# Designing a nanobody against an acyl carrier protein

A serine near the start of a helix marks this site on an acyl carrier protein from Eubacteriales. Beside it lie hydrophobic side chains and a loop rich in acidic residues.

Target sequence: MDRNEILNKLREIFSDKLKIVSNPEMVNESTNLSTDYNIDSMKVISLIVELEELFGISIDSEDITIETLTEVGKLITFIENGK

Starting nanobody (VHH): QVQLVESGGGLVQAGGSLRLSCAASGNLRGIQIVGWYRQTPGSQRELVATIDAIDLIFAGNTNYVDSVKGRFTISGDNAKNTVYLQMSSLKPEDTAVYYCNLLNIPFITRRVSSYWGQGTQVTVSS

Backbone model:
Amino acid sequence: MDRNEILNKLREIFSDKLKIVSNPEMVNESTNLSTDYNIDSMKVISLIVELEELFGISIDSEDITIETLTEVGKLITFIENGK
Amino acid sequence: QVQLVESGGGLVQAGGSLRLSCAASGNLRGIQIVGWYRQTPGSQRELVATIDAIDLIFAGNTNYVDSVKGRFTISGDNAKNTVYLQMSSLKPEDTAVYYCNLLNIPFITRRVSSYWGQGTQVTVSS
Repeated sequence: MDRNEILNKLREIFSDKLKIVSNPEMVNESTNLSTDYNIDSMKVISLIVELEELFGISIDSEDITIETLTEVGKLITFIENGK
Repeated sequence: QVQLVESGGGLVQAGGSLRLSCAASGNLRGIQIVGWYRQTPGSQRELVATIDAIDLIFAGNTNYVDSVKGRFTISGDNAKNTVYLQMSSLKPEDTAVYYCNLLNIPFITRRVSSYWGQGTQVTVSS
């Protein structure tokens, strides 16, 4: 799965599942969910569950930081590397 | 490592009440977000409610999805390291396996850990 495919799937999660983004096309690799959107604890938990189900990644390891989860470019790199 | 044990599920009549418990064992430093999820067969898990903690001290920041507002209450007992979901005015639509999830975000490393319980069945009869 290339970076553009991952980005498009993240746009669907942010818009359709989490409802934190009204215009998914504005989401790009420089987007920061914490500063650019109103993300709360329910949305953080939901994001993690959606990532695990869609990409098959495991968050129960200590290999990902909260910053990586909320910085779209870093999140794409994490997913691309299979972590 | 943290272990989560859910309890309190069972069979209850519509309009009834039930209290779920999620007991956490282990030591944690940082910010925690504890959530209750529920799942019916063939569906994704649905978030129900969350409560925030610092060093497993539940200070009362709580959130609910709209479908349970006014009927369910999430709370913590700091002496027992336990999170409760008090469910009232139960409906058949609330029938599901209920799961407890804990996210831990340590202050220094900030590496996220996610822990799940085994689940407890809630069945609401009409």

All structures and binding effects described here come from computation and are not experimental results. Numbering runs sequentially along each chain rather than following an antibody scheme.

At the start, the binder's CDR1, CDR2 and framework face the target helix carrying Ser41, Met42, Ile45 and Val49, while CDR3 runs alongside the target from Ile59 to Leu69. Every mutation is in the binder, and each design is built from and compared with the working design, the best so far.

## Design 1

What does Asp52→Ser/Val112→Ile/Ser113→Gly do? In CDR2, Asp52 hydrogen-bonds to target Ser41. In CDR3, Val112 touches target Ile59, Ile66 and Leu69 and pairs its backbone with Ile64, while Ser113 grazes Ile59.

Prediction: This design is expected to be a weaker binder. No reliable pose emerges, so there are no new contacts to read and no single mutation can be blamed.

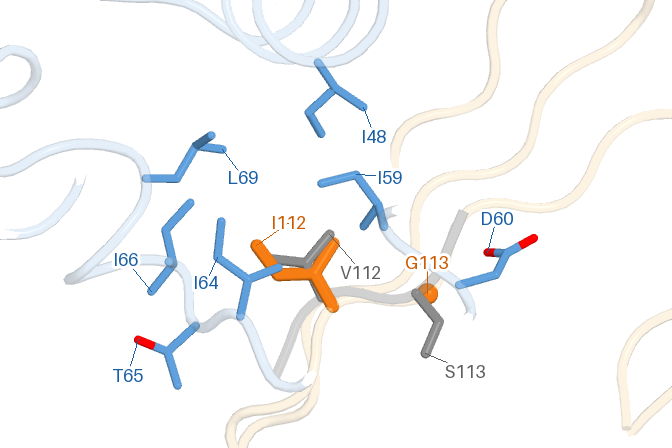
Val112→Ile and Ser113→Gly near Ile59, Ile64 and Ile66, with old side chains gray, new ones orange and target residues blue. Only one of the repeated predictions is pictured each time, with dashes for its possible hydrogen bonds; the text goes by what most predictions agree on, which may be fewer bonds.

## Design 2

How does Thr50→Asp/Leu103→Phe/Arg110→Thr fare? Thr50 in CDR2 rests against target Met42, and Leu103 in CDR3 against Ile45 and Ile48. Arg110, also in CDR3, pairs its backbone with target Ile66 and forms a salt bridge with Glu67.

Prediction: It is predicted to bind worse, and its placement is uncertain. Threonine cannot make the salt bridge, and a charge beside Met42 may also be costly.

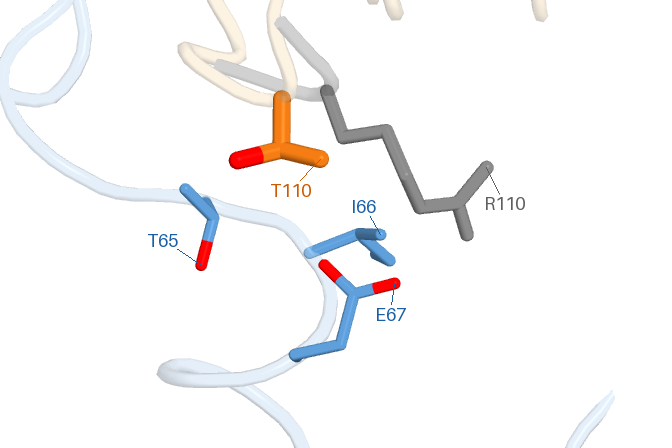
Arg110→Thr near target Thr65, Ile66 and Glu67, overlaid on the earlier pose.

## Design 3

What follows from Ile33→Arg/Ile105→Pro/Ser114→Glu? Ile33 in CDR1 touches target Ser41 and Ile45. In CDR3, Ile105 meets target Ile66 and Ser114 meets Ile59.

Prediction: The result is a predicted loss, with no dependable model of the complex. Charged groups probably sit poorly against these isoleucines, and proline may distort the loop.

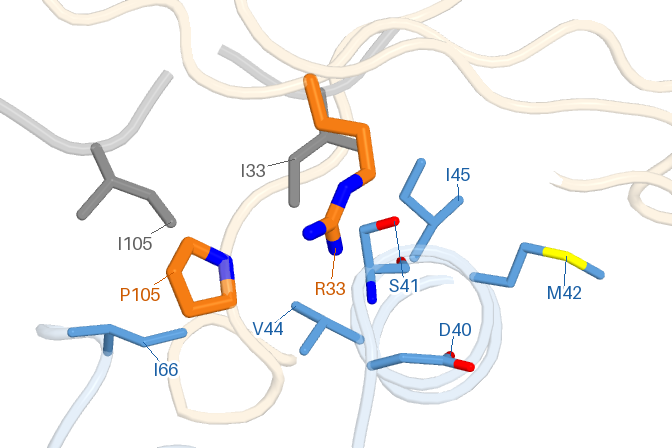
Ile33→Arg and Ile105→Pro with target Ser41, Ile45 and Ile66, overlaid on the earlier pose.

## Design 4

Consider Asp52→Ser/Ile105→Tyr/Ser113→Asp. The original residues hydrogen-bond to target Ser41, lean on Ile66 and brush Ile59, respectively. How does binding respond?

Prediction: The nanobody is predicted to bind worse and finds no settled position. Asp113 might be repelled by the target's acidic loop, though the other mutations could contribute.

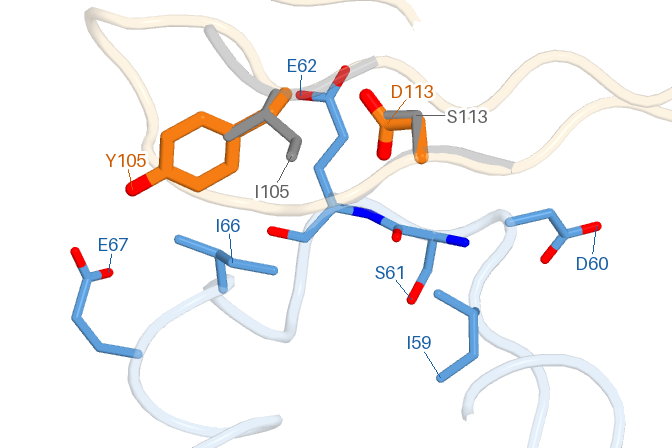
Ile105→Tyr and Ser113→Asp near target Asp60, Glu62 and Ile66, overlaid on the earlier pose.

## Design 5

What is the effect of Ile105→Pro/Val112→Asn/Ser114→Pro? These CDR3 residues lie against target Ile59 and Ile66, with Val112 also reaching Leu69 and bonding to the Ile64 backbone.

Prediction: A weaker binder is expected, and the pose is unresolved. Prolines restrict the backbone and asparagine makes a hydrophobic position polar, so the loop may no longer fit.

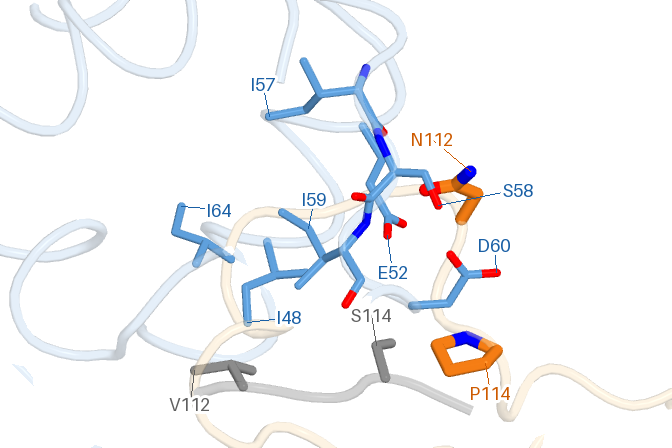
Val112→Asn and Ser114→Pro near target Ile48, Ile59 and Ile64, overlaid on the earlier pose.

## Design 6

What happens with Ile33→Leu/Arg110→Glu/Arg111→Ile? Ile33 contacts target Ser41 and Ile45, Arg110 pairs with Glu67, and Arg111 lies along Glu62, hydrogen-bonding to its backbone.

Prediction: This is a predicted loss, without a trustworthy pose. CDR3 gives up both arginines and gains a carboxylate, which plausibly sets it against the acidic surface.

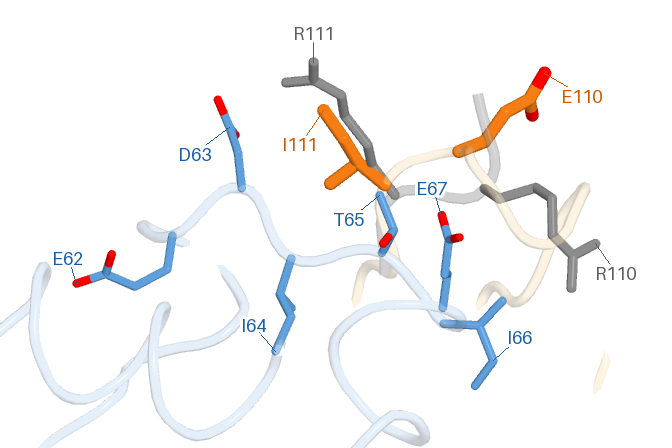
Arg110→Glu and Arg111→Ile beside target Glu62, Ile66 and Glu67.

## Design 7

How does Ile105→Leu/Arg111→Asp/Ser114→Ile compare? The residues being replaced touch target Ile66, Glu62 and Ile59, in that order.

Prediction: It is expected to be a weaker binder, and no clear binding mode appears. Charge reversal beside target Glu62 is a likely cause, but the effects of the other mutations cannot be separated from it.

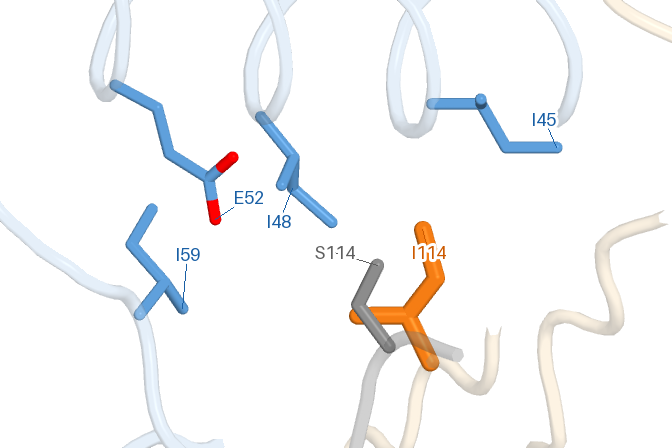
Ser114→Ile among target Ile45, Ile48, Glu52 and Ile59.

## Design 8

What does Ile54→Val do on its own? This CDR2 residue has no lasting contact with the target.

Prediction: Predicted binding is about the same. Valine also stays clear of the target, which probably explains the indifference. The mutation is not kept.

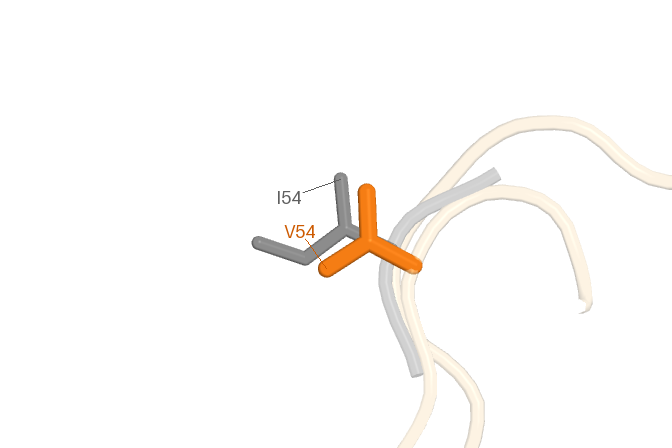
Ile54→Val, with no target residue near enough to draw.

## Design 9

What about Asp52→Tyr, which puts an aromatic ring in place of the carboxylate bonded to target Ser41?

Prediction: The design is predicted to bind worse. Tyrosine may be too large here, but without a credible pose the contacts cannot establish the cause.

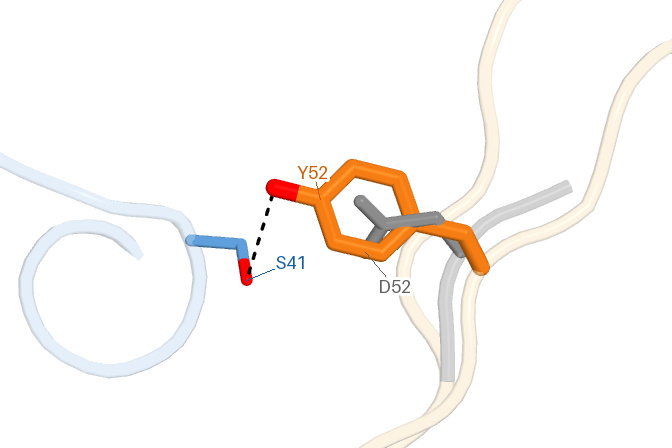
Asp52→Tyr beside target Ser41.

## Design 10

How does Arg110→Phe alone affect binding? The arginine lies against target Ile66 and Glu67, bonding to the backbone of the former and the charge of the latter.

Prediction: The outcome is a predicted loss, and the complex cannot be modelled with confidence. Phenylalanine offers hydrophobic surface but no charge, suggesting that the salt bridge matters.

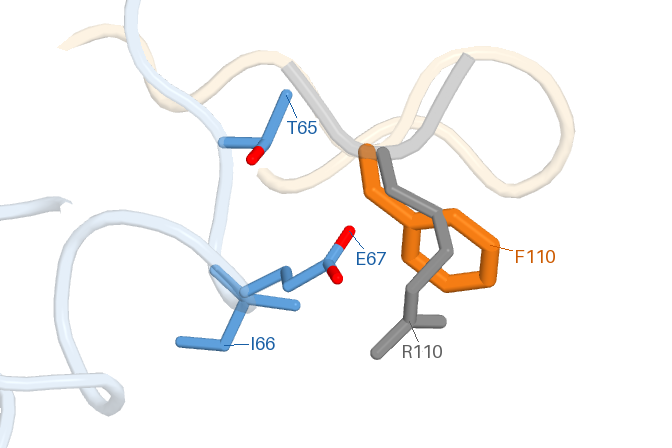
Arg110→Phe near target Thr65, Ile66 and Glu67.

## Design 11

And Arg110→Tyr, which presents a ring with a hydroxyl where arginine meets target Ile66 and Glu67?

Prediction: This too is expected to be a weaker binder, with no firm pose. A neutral hydrogen-bond donor apparently cannot stand in for the flexible, positively charged side chain.

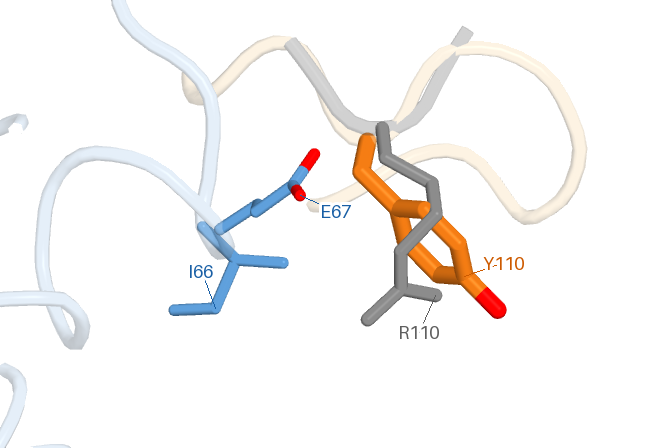
Arg110→Tyr near target Ile66 and Glu67.

## Design 12

What comes of Ile33→Leu/Leu103→Asn/Val112→Ile? Ile33 and Leu103 both touch target Ile45, Leu103 also meets Ile48, and Val112 nestles among Ile59, Ile66 and Leu69.

Prediction: It is predicted to bind worse, and its orientation remains in doubt. A polar amide against the helix's isoleucines is a plausible cost, although the subtler shape changes may count too.

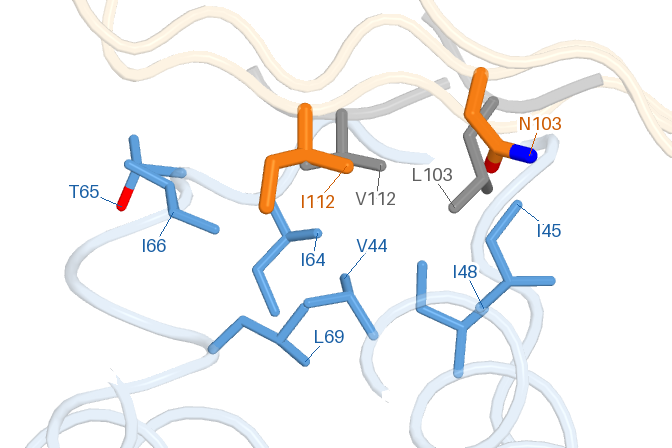
Leu103→Asn and Val112→Ile near target Ile45, Ile48 and Ile66.

## Design 13

How does Asp55→Asn/Ser113→Gly/Ser114→Leu fare? Asp55 in CDR2 makes no steady contact, Ser113 grazes target Ile59, and Ser114 rests against it.

Prediction: This is expected to be a stronger binder and becomes the working design. Leu114 reaches target Ile48, Gly113 skims Ile59 and Glu62, and Asn55 stays out of contact. Binder Tyr115 gains a hydrogen bond to target Glu62, while Val112 loses touch with Leu69. Leucine probably covers the hydrophobic surface better than serine, and glycine may let the loop adjust, but neither effect is isolated.

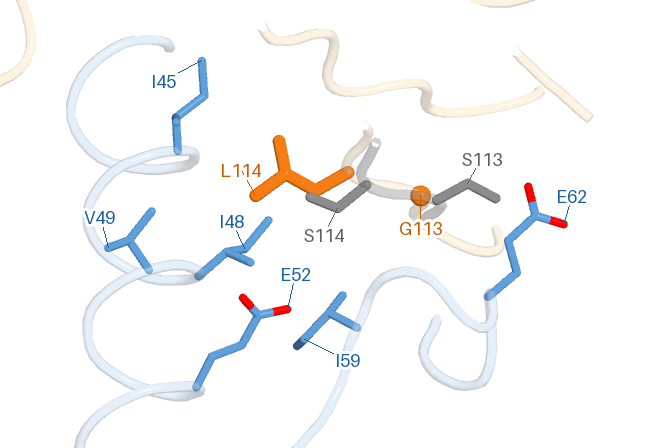
Ser113→Gly and Ser114→Leu near target Ile48, Ile59 and Glu62.

## Design 14

What does Asp52→His do to the new working design, where the aspartate still hydrogen-bonds to target Ser41?

Prediction: It is predicted to bind better, and the mutation is carried forward. His52 makes no steady contact, so that hydrogen bond appears dispensable in this background. Binder Ile33 shifts from target Ile45 to Met42, Leu103 shifts from Ile48 to Ser41, and Asn63 leaves Met42. These exchanges do not clearly explain the gain.

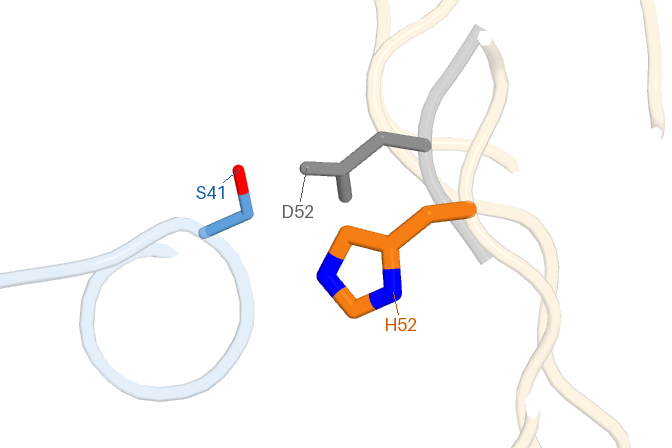
Asp52→His beside target Ser41.

## Design 15

What follows from Arg29→Asp/His52→Asp/Ala53→Ser? None of these residues, the first in CDR1 and the others in CDR2, holds a steady contact with the target.

Prediction: The combination is a predicted gain and becomes the working design. Asp52 restores the hydrogen bond to target Ser41, while Asp29 and Ser53 remain out of contact. Binder Ile33 trades target Met42 for Val44 and Ile45, Tyr37 meets Val49, and Leu103 leaves Ser41 and Val44. Since histidine alone was favored over aspartate, the restored bond cannot simply take the credit. The other mutations may act indirectly through loop shape.

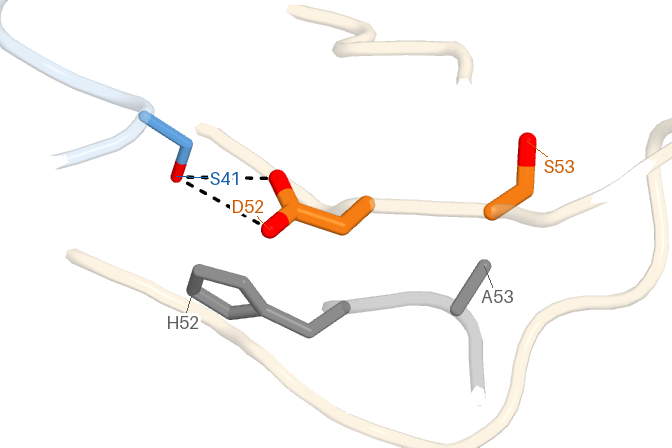
His52→Asp and Ala53→Ser near target Ser41.

## Design 16

What is the effect of Leu114→Arg? In the working design, the leucine sits among target Ile45, Ile48, Val49 and Glu52, and its backbone hydrogen-bonds to that of Ile59.

Prediction: The design is predicted to bind far worse. Arg114 keeps target Ile48 and forms a salt bridge with Glu52, but loses Ile45, Val49 and the backbone bond. Binder Tyr37 and Leu47 pick up target Ile45, while Leu103 loses it and Ile33 loses Val44. The new charge pair seemingly cannot repay the lost hydrophobic fit and backbone pairing.

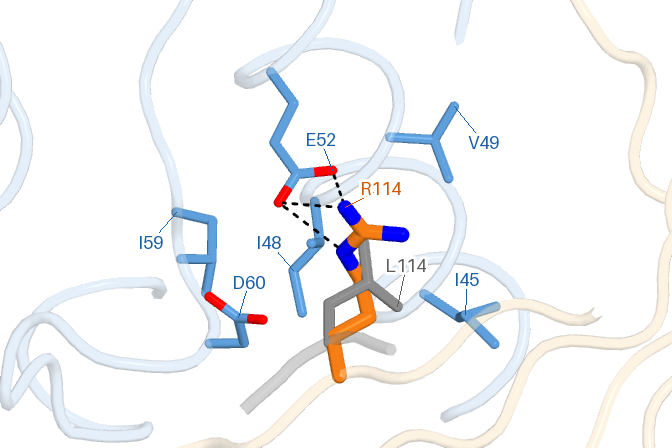
Leu114→Arg among target Ile45, Ile48, Val49, Glu52 and Ile59.

## Design 17

How does binding respond to Val112→Phe? The valine touches target Ile66 and shares a backbone hydrogen bond with Ile64.

Prediction: A much weaker binder is expected. Phe112 spreads across target Ile64, Thr65, Ile66 and Leu69, but the backbone bond disappears. Binder Arg110 also loses its backbone bond to target Ile66 and its packing against Ile66 and Glu67. The ring probably wedges CDR3 away from the target backbone.

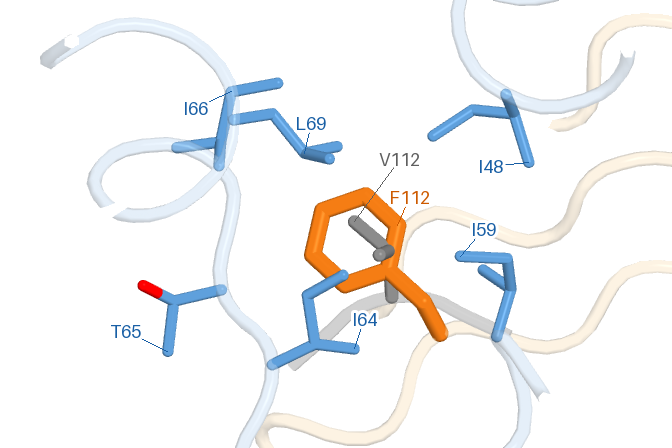
Val112→Phe among target Ile64, Thr65, Ile66 and Leu69.

## Design 18

What happens with Leu103→Gly/Ile105→Ala/Gly113→Pro? Leu103 covers target Ile45 and Ile48, Ile105 meets Ile66, and Gly113 lightly brushes Ile59, Asp60 and Glu62.

Prediction: The result is a large predicted loss, with no convincing pose. Trimming the side chains likely removes hydrophobic packing, and proline may strain the loop, but their shares are unknown.

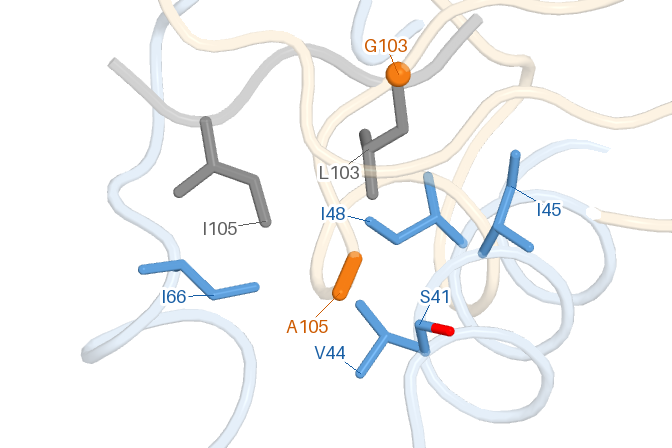
Leu103→Gly and Ile105→Ala near target Ile45, Ile48 and Ile66, overlaid on the earlier pose.

## What the target asks of a binder

The best overall is Design 15: QVQLVESGGGLVQAGGSLRLSCAASGNLDGIQIVGWYRQTPGSQRELVATIDSINLIFAGNTNYVDSVKGRFTISGDNAKNTVYLQMSSLKPEDTAVYYCNLLNIPFITRRVGLYWGQGTQVTVSS

It carries Arg29→Asp/Ala53→Ser/Asp55→Asn/Ser113→Gly/Ser114→Leu. It is predicted to bind far better than the starting nanobody, and its interface is modelled with confidence.

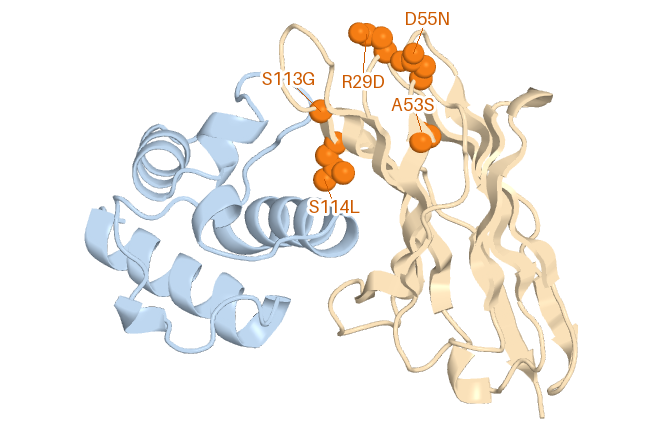
The final complex, with the target pale blue, the binder pale orange and side chains that differ from the start as orange spheres.

The predictions favor hydrophobic cover for the target helix. Binder Leu114 spans Ile45, Ile48 and Val49, supported by Ile33, Leu103, Tyr37 and Trp116. Binder Leu47, Thr50 and Asn63 surround target Met42, and Gln44 hydrogen-bonds to Lys17.

They also favor a CDR3 that lies close enough for binder residues 110, 112 and 114 to pair backbones with target Ile66, Ile64 and Ile59. That arrangement goes with a compact valine at 112, glycine at 113 and arginine at 110 facing target Glu67. Binder Ile105 adds packing against target Ile66, while Arg111 and Tyr115 engage Glu62. Position 52 is less clear-cut, since aspartate bonds to target Ser41 but histidine also serves without that bond.

Single mutations argue against phenylalanine or tyrosine at 110, phenylalanine at 112, arginine at 114 and tyrosine at 52. More tentatively, the combined mutations argue against prolines or acidic residues in the contacting part of CDR3, and against small or polar side chains at 103.